Replacements in a minibinder against a bacterial thioesterase domain-containing protein

The starting design was a 74-residue minibinder, modelled with a helix, a loop and a strand lying against a bacterial thioesterase domain-containing protein.

Target sequence: MESLAFLERETLDRTLGVRYLKLEKEEVIAELEVTPRVHQPFGFLHGGATVALAESVASVGGFLNAPEGHAAFGLEINCNHIRKKQAGTIRAVGRPLHLGRTTQVWEVKVYDEEGRLVAASRCTLAVVPLERQA

Starting design: GFLKKVLKIAKKTIKETAKDALEALEEDEEEDEIYQATIIFNLSPDGSGPSIVLNFVPKNKKEAIEFHKAIIAQ

Predicted starting complex, target first:
């Protein structure tokens, strides 16, 4: 069955302009363009947009590693924002740190075009059965 | 219970993320550095309940470094 078709739905990722560049169990990469739509009022990348990108990357990675019939949902994300950004592109690189039966932990680091760290994060996911909640 | 489990995991991951932040902050200083940390907890497994958002903004680089060192020492 098409496990990744859900990425094409009209969601926050689409609203923010998230584009996936790599979708593998051991690494998920996505990026977005920093335009006014993701600015905070003073014209810099909104930290919330950065966190949303990081959580989406972790959640997709979690889904790719979850048992069939399961999904991964965010329980907690912590993110340190190191560098402001006004334009250009940010790229989030997610890698698993722990792939448990009921929980996962993902590292997601966000970079600018020069490879400098914009933000570092870890996201904890719950692995839960799909359709059981409906 | 469930909240204790989430907090136990978060304590470890917050510490490890602080190590990444500290390493970045201890490199050469650049004009575009900022010093904000964000933590979000979802209090319901299905996302239907409230969230807690914590934001920490040290006043300068020195305080940011000390903040992260204190977190790591926990």
């Amino acid at each position: 069955m098409e496990s990744l078709a859900f990425l094409e739905r009209e969601t926050l990722d689409r609203t923010l302009g998230v584009r996936y560049l790599k979708l593998e169990k051991e690494e998920v990469i996505a990026e977005l363009e920093v335009t006014p739509r993701v600015h905070q009022p003073f014209g810099f990348l909104h930290g919330g947009a950065t966190v949303a990108l990081a959580e989406s990357v972790a959640s997709v990675g979690g889904f790719l590693n979850a048992p069939e019939g399961h999904a991964a949902f965010g329980l907690e994300i912590n993110c340190n924002h190191i560098r402001k950004k006004q334009a250009g592109t940010i790229r989030a690189v997610g890698r698993p740190l722990h792939l448990g039966r009921t929980t996962q932990v993902w590292e997601v680091k966000v970079y600018d075009e020069e490879g400098r760290l914009v933000a570092a994060s870890r996201c904890t996911l719950a692995v839960v059965p799909l359709e059981r909640q409906a | 219970g469930f909240l204790k489990k989430v907090l136990k995991i978060a304590k470890k991951t917050i510490k490890e993320t602080a190590k990444d932040a500290l390493e970045a902050l201890e490199e050469d200083e650049e004009e575009d550095e900022i010093y904000q940390a964000t933590i979000i907890f979802n209090l319901s497994p299905d996302g239907s309940g409230p969230s807690i958002v914590l934001n920490f903004v040290p006043k300068n680089k020195k305080e940011a470094i000390e903040f992260h060192k204190a977190i790591i020492a926990q």

The binder's first strand paired with the target's backbone from L75 to H81. Its first helix crossed the target's sheet near N78 and R122, and the acidic loop between them met target R83 and K84. All structures, and all gains or losses in binding, were computed rather than measured. Each mutant was built on the best design so far, called the parent, and compared with it.

1. Replacing I with V at position 34, T with V at position 38 and F with L at position 41 was strongly disfavored by the calculation. Binder V38 lacked the hydroxyl for a hydrogen bond to target H81 and lost contact with target V51, while V34 covered less of the target's loop. Backbone pairing survived, suggesting that the cost lay in the side chains.

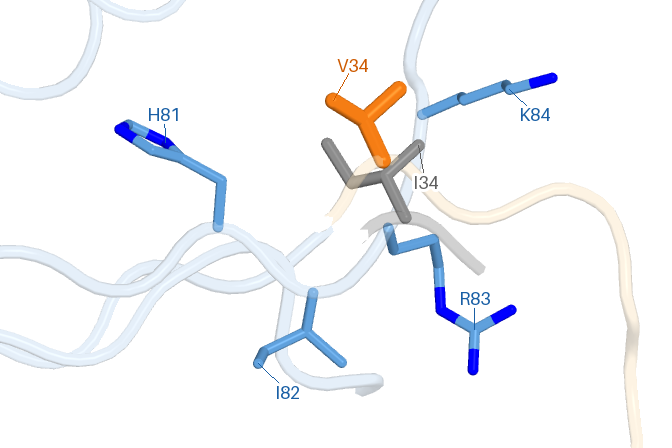
I to V at position 34 is shown with the old side chain gray, the new one orange and target H81, I82, R83 and K84 blue. Throughout, dashed lines are the polar contacts of just the one model drawn; the text goes by what most predictions agree on, which may be fewer bonds.

2. A to N at position 18 with E to D at position 33 was expected to reduce affinity. Binder N18 only grazed target N80, while D33 gained contact with target R83 and the K84 backbone. However, target R122 lost its hydrogen bond to binder T17 and its salt bridge to binder D20, which may have outweighed those gains.

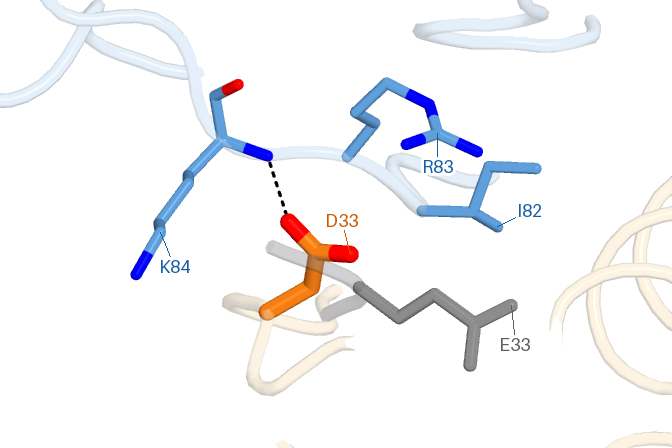
E to D at position 33 is shown beside target I82, R83 and K84.

3. I to L at position 14 with A to G at position 37 was predicted to be deleterious. Binder L14 still rested against target N78, and position 37 remained marginal to the interface. Binder T17 lost its hydrogen bond to target R122, and the flexible glycine may also have loosened the strand.

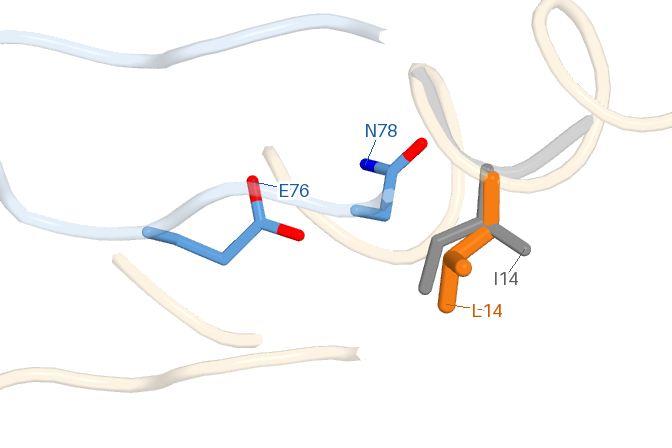
I to L at position 14 is shown near target E76 and N78.

4. Q to G at position 36 with P to L at position 58 was expected to enhance affinity. Binder G36 kept the backbone bond to target H81 without the side-chain contact, and position 58 made no lasting contact. Nearby, binder Y35 settled against target I82 and binder D32 bonded to the target's K84 backbone, perhaps reflecting a better-seated loop. Neither replacement could be credited alone, and both passed into the new parent.

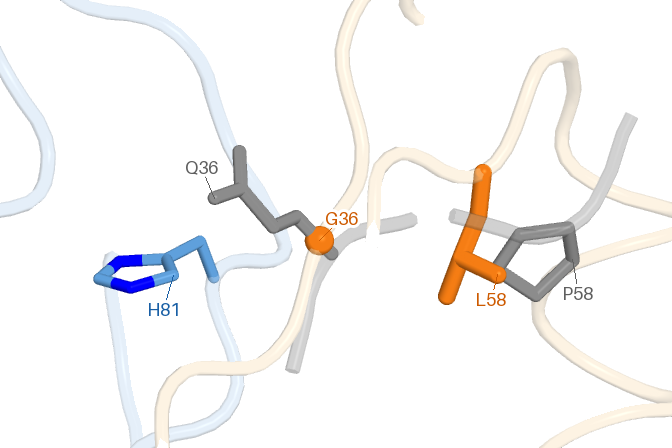
Q to G at position 36 and P to L at position 58 are shown with target H81.

5. The calculation disfavored E to K at position 16 with N to S at position 42. Binder K16 kept the contacts with target R122, but brought a positive charge near that arginine. Binder S42 still paired with target L75 but lost the hydrogen bond to the target's G74 backbone, probably because serine is shorter.

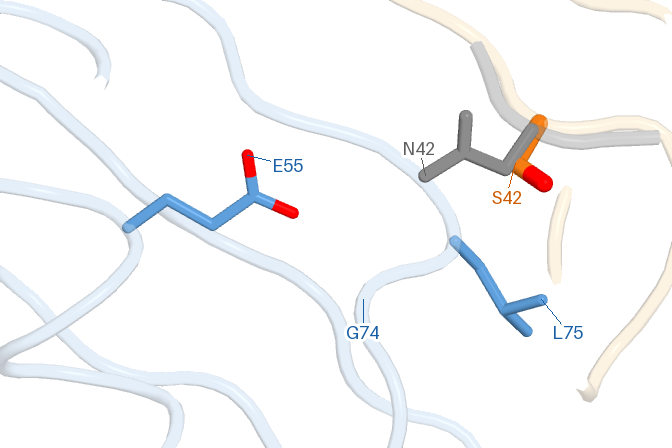
N to S at position 42 is shown near target E55, G74 and L75.

6. A mutant combining V to Q at position 6, A to T at position 24, L to K at position 25 and E to V at position 33 was predicted to be strongly deleterious. Binder Q6 gained a bond to the target's L75 backbone, but K25 abandoned target I82, and T24 moved there from target L117. Binder I9 and A10 also lost their contacts, suggesting a poorer helix fit.

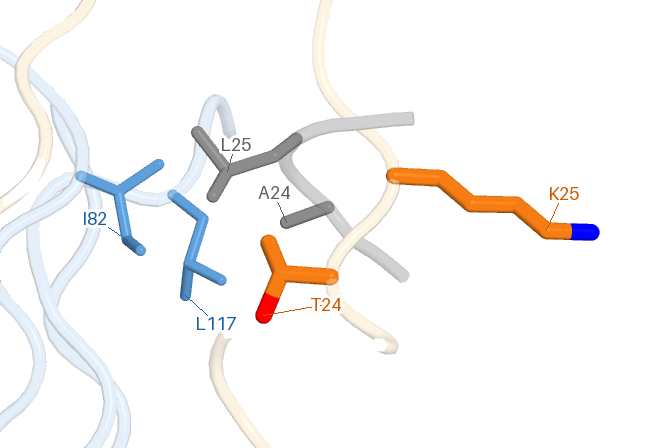
A to T at position 24 and L to K at position 25 are shown with target I82 and L117.

7. I to V at position 39 with F to K at position 41 was expected to reduce affinity sharply. The new residues still touched target N78 and E76, respectively, and only binder D32's packing against target K84 disappeared. The contacts did not explain so large an effect.

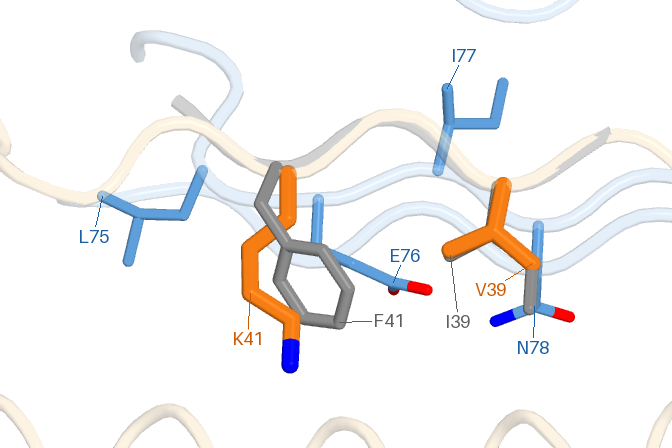
I to V at position 39 and F to K at position 41 are shown along target L75 to N78.

8. L to I at position 25, E to K at position 27 and E to D at position 33 were together favored by the calculation. Binder I25 preserved the hydrophobic contact with target I82, and K27 stayed clear of the interface. Where E33 had made no stable contact, D33 formed a salt bridge with target R83 and a hydrogen bond to the target's K84 backbone. This plausibly offset the loss of binder E30's salt bridges and D32's bond to that backbone. The mutant became the parent.

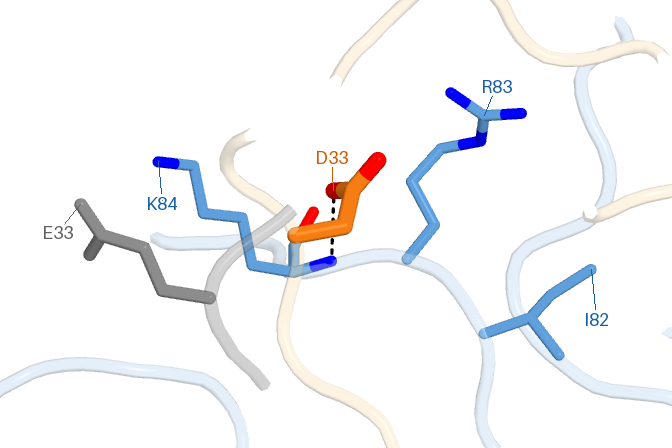
E to D at position 33 is shown with target I82, R83 and K84.

9. The combination of A to N at position 18, E to G at position 29, E to P at position 31 and H to N at position 68 was predicted to be beneficial. Unlike in mutant 2, binder N18 hydrogen-bonded to target N80, from which residue 68 largely withdrew. Binder D20 regained its salt bridge to target K109, and binder D28's backbone bonded to target R83, possibly because glycine and proline reshaped the loop. All four replacements were carried forward.

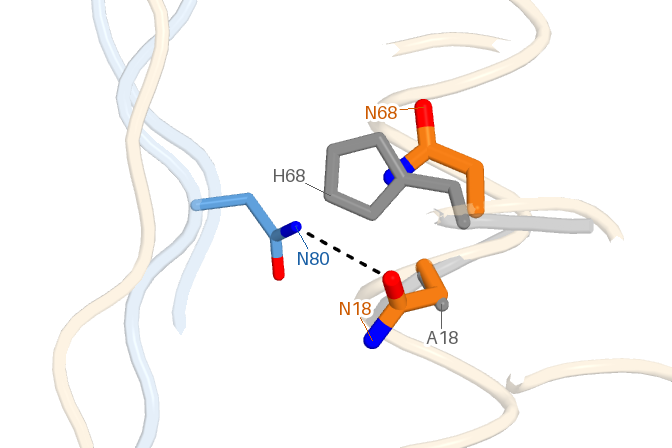
A to N at position 18 and H to N at position 68 are shown with target N80.

10. T to N at position 13 with A to H at position 24 was strongly disfavored. Binder N13 bonded to target R122 instead of N78, while binder E16 and T17 lost their hydrogen bonds to that arginine. Added contact between binder H24 and target I82 apparently could not compensate for the disturbed polar network.

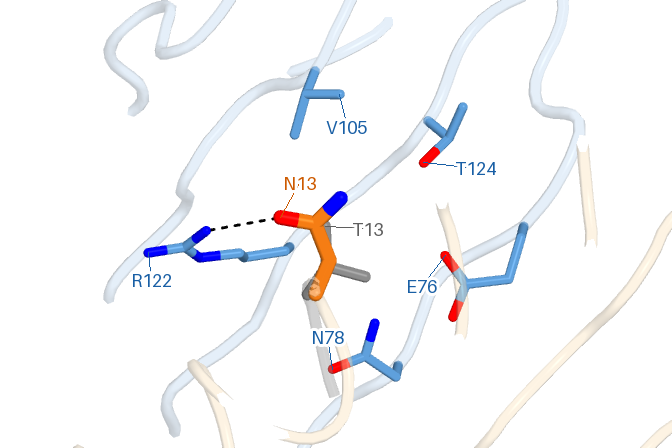
T to N at position 13 is shown among target E76, N78, R122 and T124.

11. D to P at position 28 with D to S at position 32 was expected to reduce affinity greatly. The aspartates had formed salt bridges with target R83 and K84, respectively, and neither successor held a contact. Binder D20 also parted from target K109. Lost charge pairing was a likely cause.

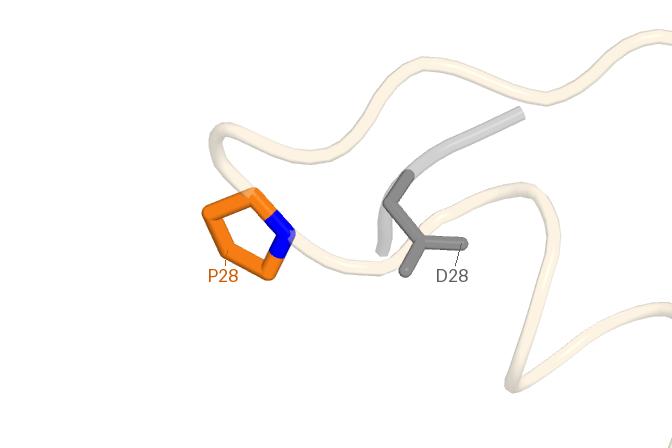
D to P at position 28 is shown with the old binder laid onto the new pose and no target residue near enough to draw.

12. The calculation strongly disfavored I to L at position 25, D to E at position 33, I to P at position 34 and G to E at position 36. Binder E33 lacked the salt bridge to target R83, P34 lost contact with target F44, and D32 no longer bridged to target K84. New contacts, including binder E36 against target H81, seemed insufficient to repay these losses.

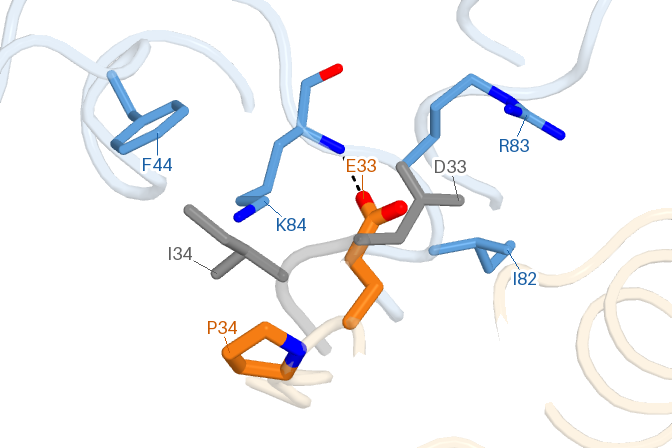
D to E at position 33 and I to P at position 34 are shown with target F44, I82, R83 and K84.

13. D to Q at position 32, D to P at position 33, I to L at position 40 and N to S at position 42 were jointly predicted to be deleterious. Binder Q32 and P33 still touched the target's loop but could not form salt bridges. Binder L40 lost side-chain contact with target I77, and S42 lost the bond to target G74. Any of these could have contributed.

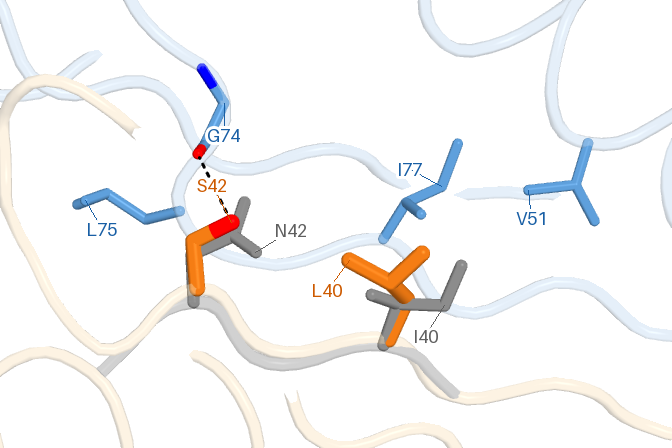
I to L at position 40 and N to S at position 42 are shown with target V51, G74, L75 and I77.

14. D to F at position 28 with E to I at position 30 was heavily disfavored. The mutant could not be placed reliably on the target, leaving its contacts unknown. Swapping acids for hydrophobic residues removed the charge that had paired binder D28 with target R83, a possible cause.

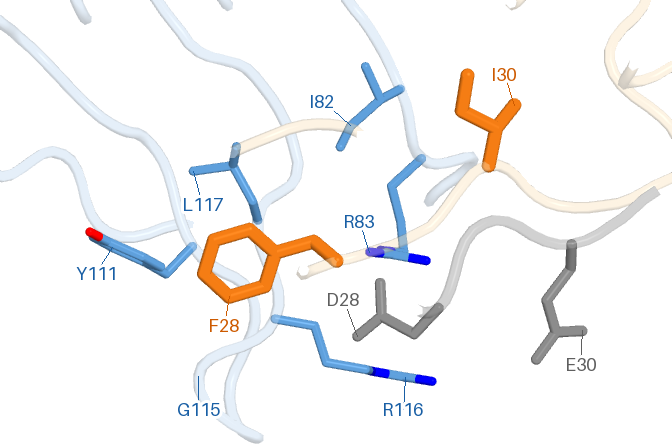
D to F at position 28 and E to I at position 30 are laid onto the parent's pose near target I82, R83 and R116.

15. A to V at position 10, T to I at position 17, D to E at position 20 and N to Q at position 42 were expected to reduce affinity substantially. Binder V10 kept its contact and E20 its salt bridges. Binder I17, lacking a hydroxyl, lost the hydrogen bonds to target N78 and R122, and Q42 lost the bond to target G74. These polar losses probably mattered.

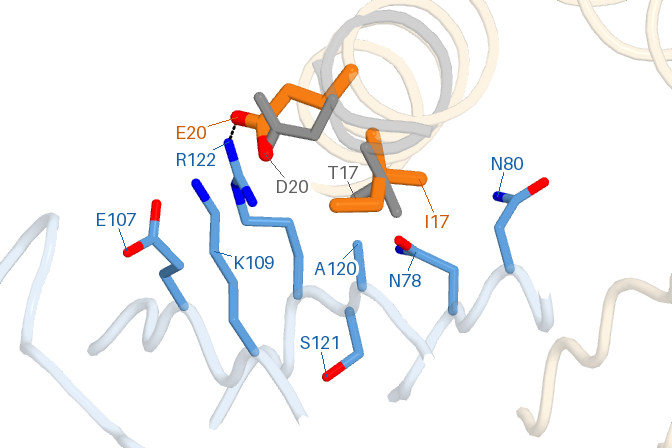
T to I at position 17 and D to E at position 20 are shown with target N78, N80, K109 and R122.

16. F to Y at position 2, E to D at position 16, D to G at position 32 and A to L at position 37 were disfavored as a group. Binder Y2 stayed against target L75, and L37 gained contact with target C79 and N80. However, binder N18 lost its bond to target N80, perhaps through crowding. The salt bridge to target K84 and residue 16's backbone bond to target R122 also disappeared.

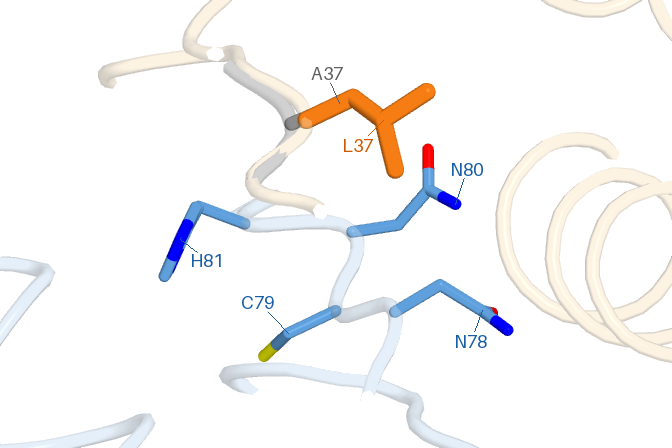
A to L at position 37 is shown beside target N78, C79, N80 and H81.

17. I to R at position 39, N to D at position 42 and F to H at position 67 were predicted to be deleterious together. Binder R39 only brushed target N78, and H67 made no lasting contact. Binder D42 lost the bond to target G74 and sat near target E55, suggesting that a hydrogen-bond donor had been traded for charge repulsion.

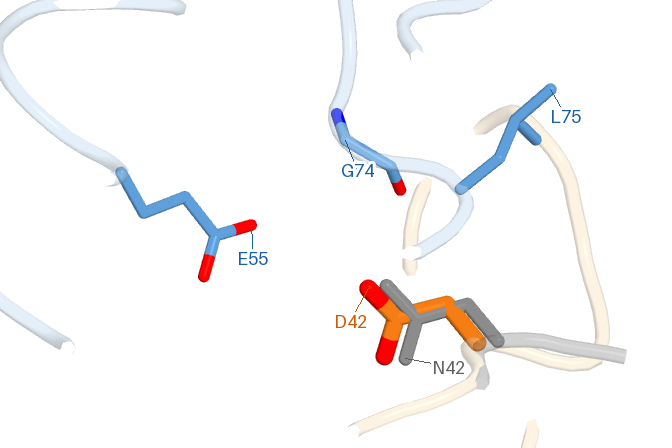
N to D at position 42 is shown with target E55, G74 and L75.

18. F to Q at position 2 with A to R at position 21 was strongly disfavored by the calculation. No trustworthy bound arrangement emerged. In the parent, binder F2 lay against target L75 and binder A21 against target N80, so lost hydrophobic contact and crowding by arginine were both possible explanations.

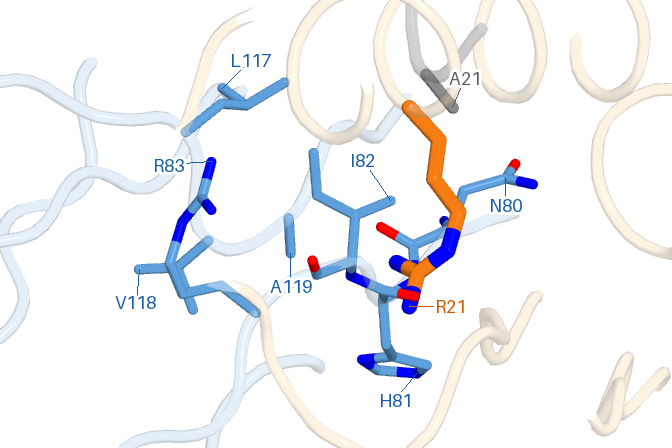
A to R at position 21 is laid onto the parent's pose near target N80, I82 and L117.

19. E to A at position 16 with G to E at position 29 was expected to reduce affinity. Binder A16 retained the contacts with target R122, though without a complementary charge. Binder E29 made no stable contact, and target R83 lost its bond to binder D28's backbone and its packing with binder D33. Although binder D32 gained contacts, the loop may have fitted better with glycine.

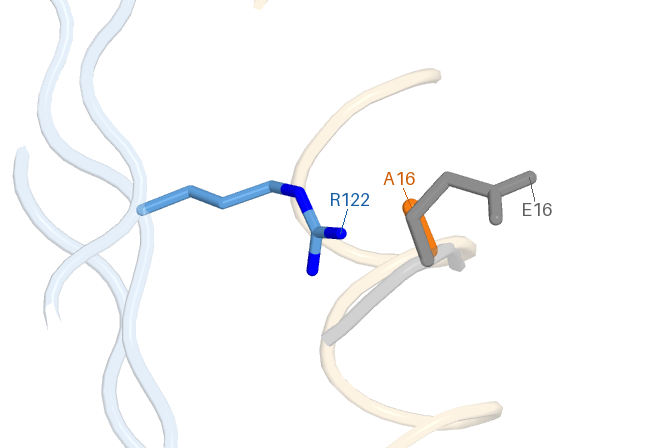
E to A at position 16 is shown beside target R122.

The best design was mutant 9, which also carried the replacements of mutants 4 and 8. The calculation strongly favored it over the starting design, and its interface was predicted with confidence.

Final design: GFLKKVLKIAKKTIKETNKDALEAIEKDGEPDDIYGATIIFNLSPDGSGPSIVLNFVLKNKKEAIEFNKAIIAQ

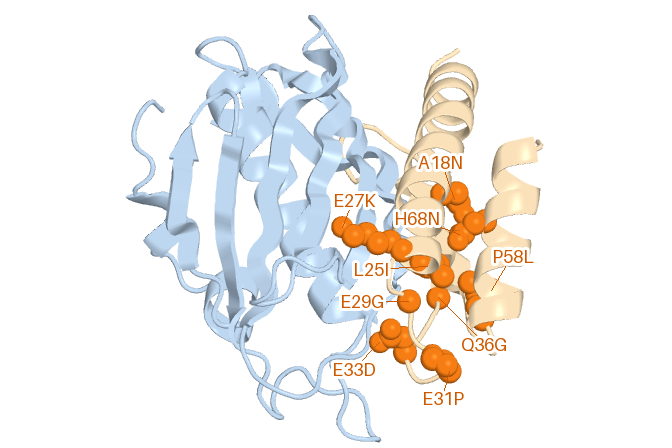
The final complex is shown with the target pale blue, the binder pale orange and side chains that differ from the start as orange spheres.

Because replacements always came in groups, preferences at single positions remained inferences. The predictions favored a binder strand paired with the target's backbone through positions 36, 38, 40 and 42. Glycine sufficed at 36, T38 offered a hydroxyl to target H81, and N42 offered an amide of suitable reach to target G74. Hydrophobic I34, I39, I40 and F41 were best retained.

In the binder's helix, the predictions favored threonines at 13 and 17 for target N78 and R122, acids at 16 and 20 near target R122 and K109, and N18 where it could reach target N80. Hydrophobic F2 and I25 covered target L75 and I82, with small alanines at 21 and 24. In the binder's loop, aspartates at 28, 32 and 33, alongside G29 and P31, suited target R83 and K84. Designs fared worse in the calculation when they removed these aspartates or the threonine hydroxyls, enlarged position 21 or 24, put positive charge at 39 or 41, or placed an acid near target E55.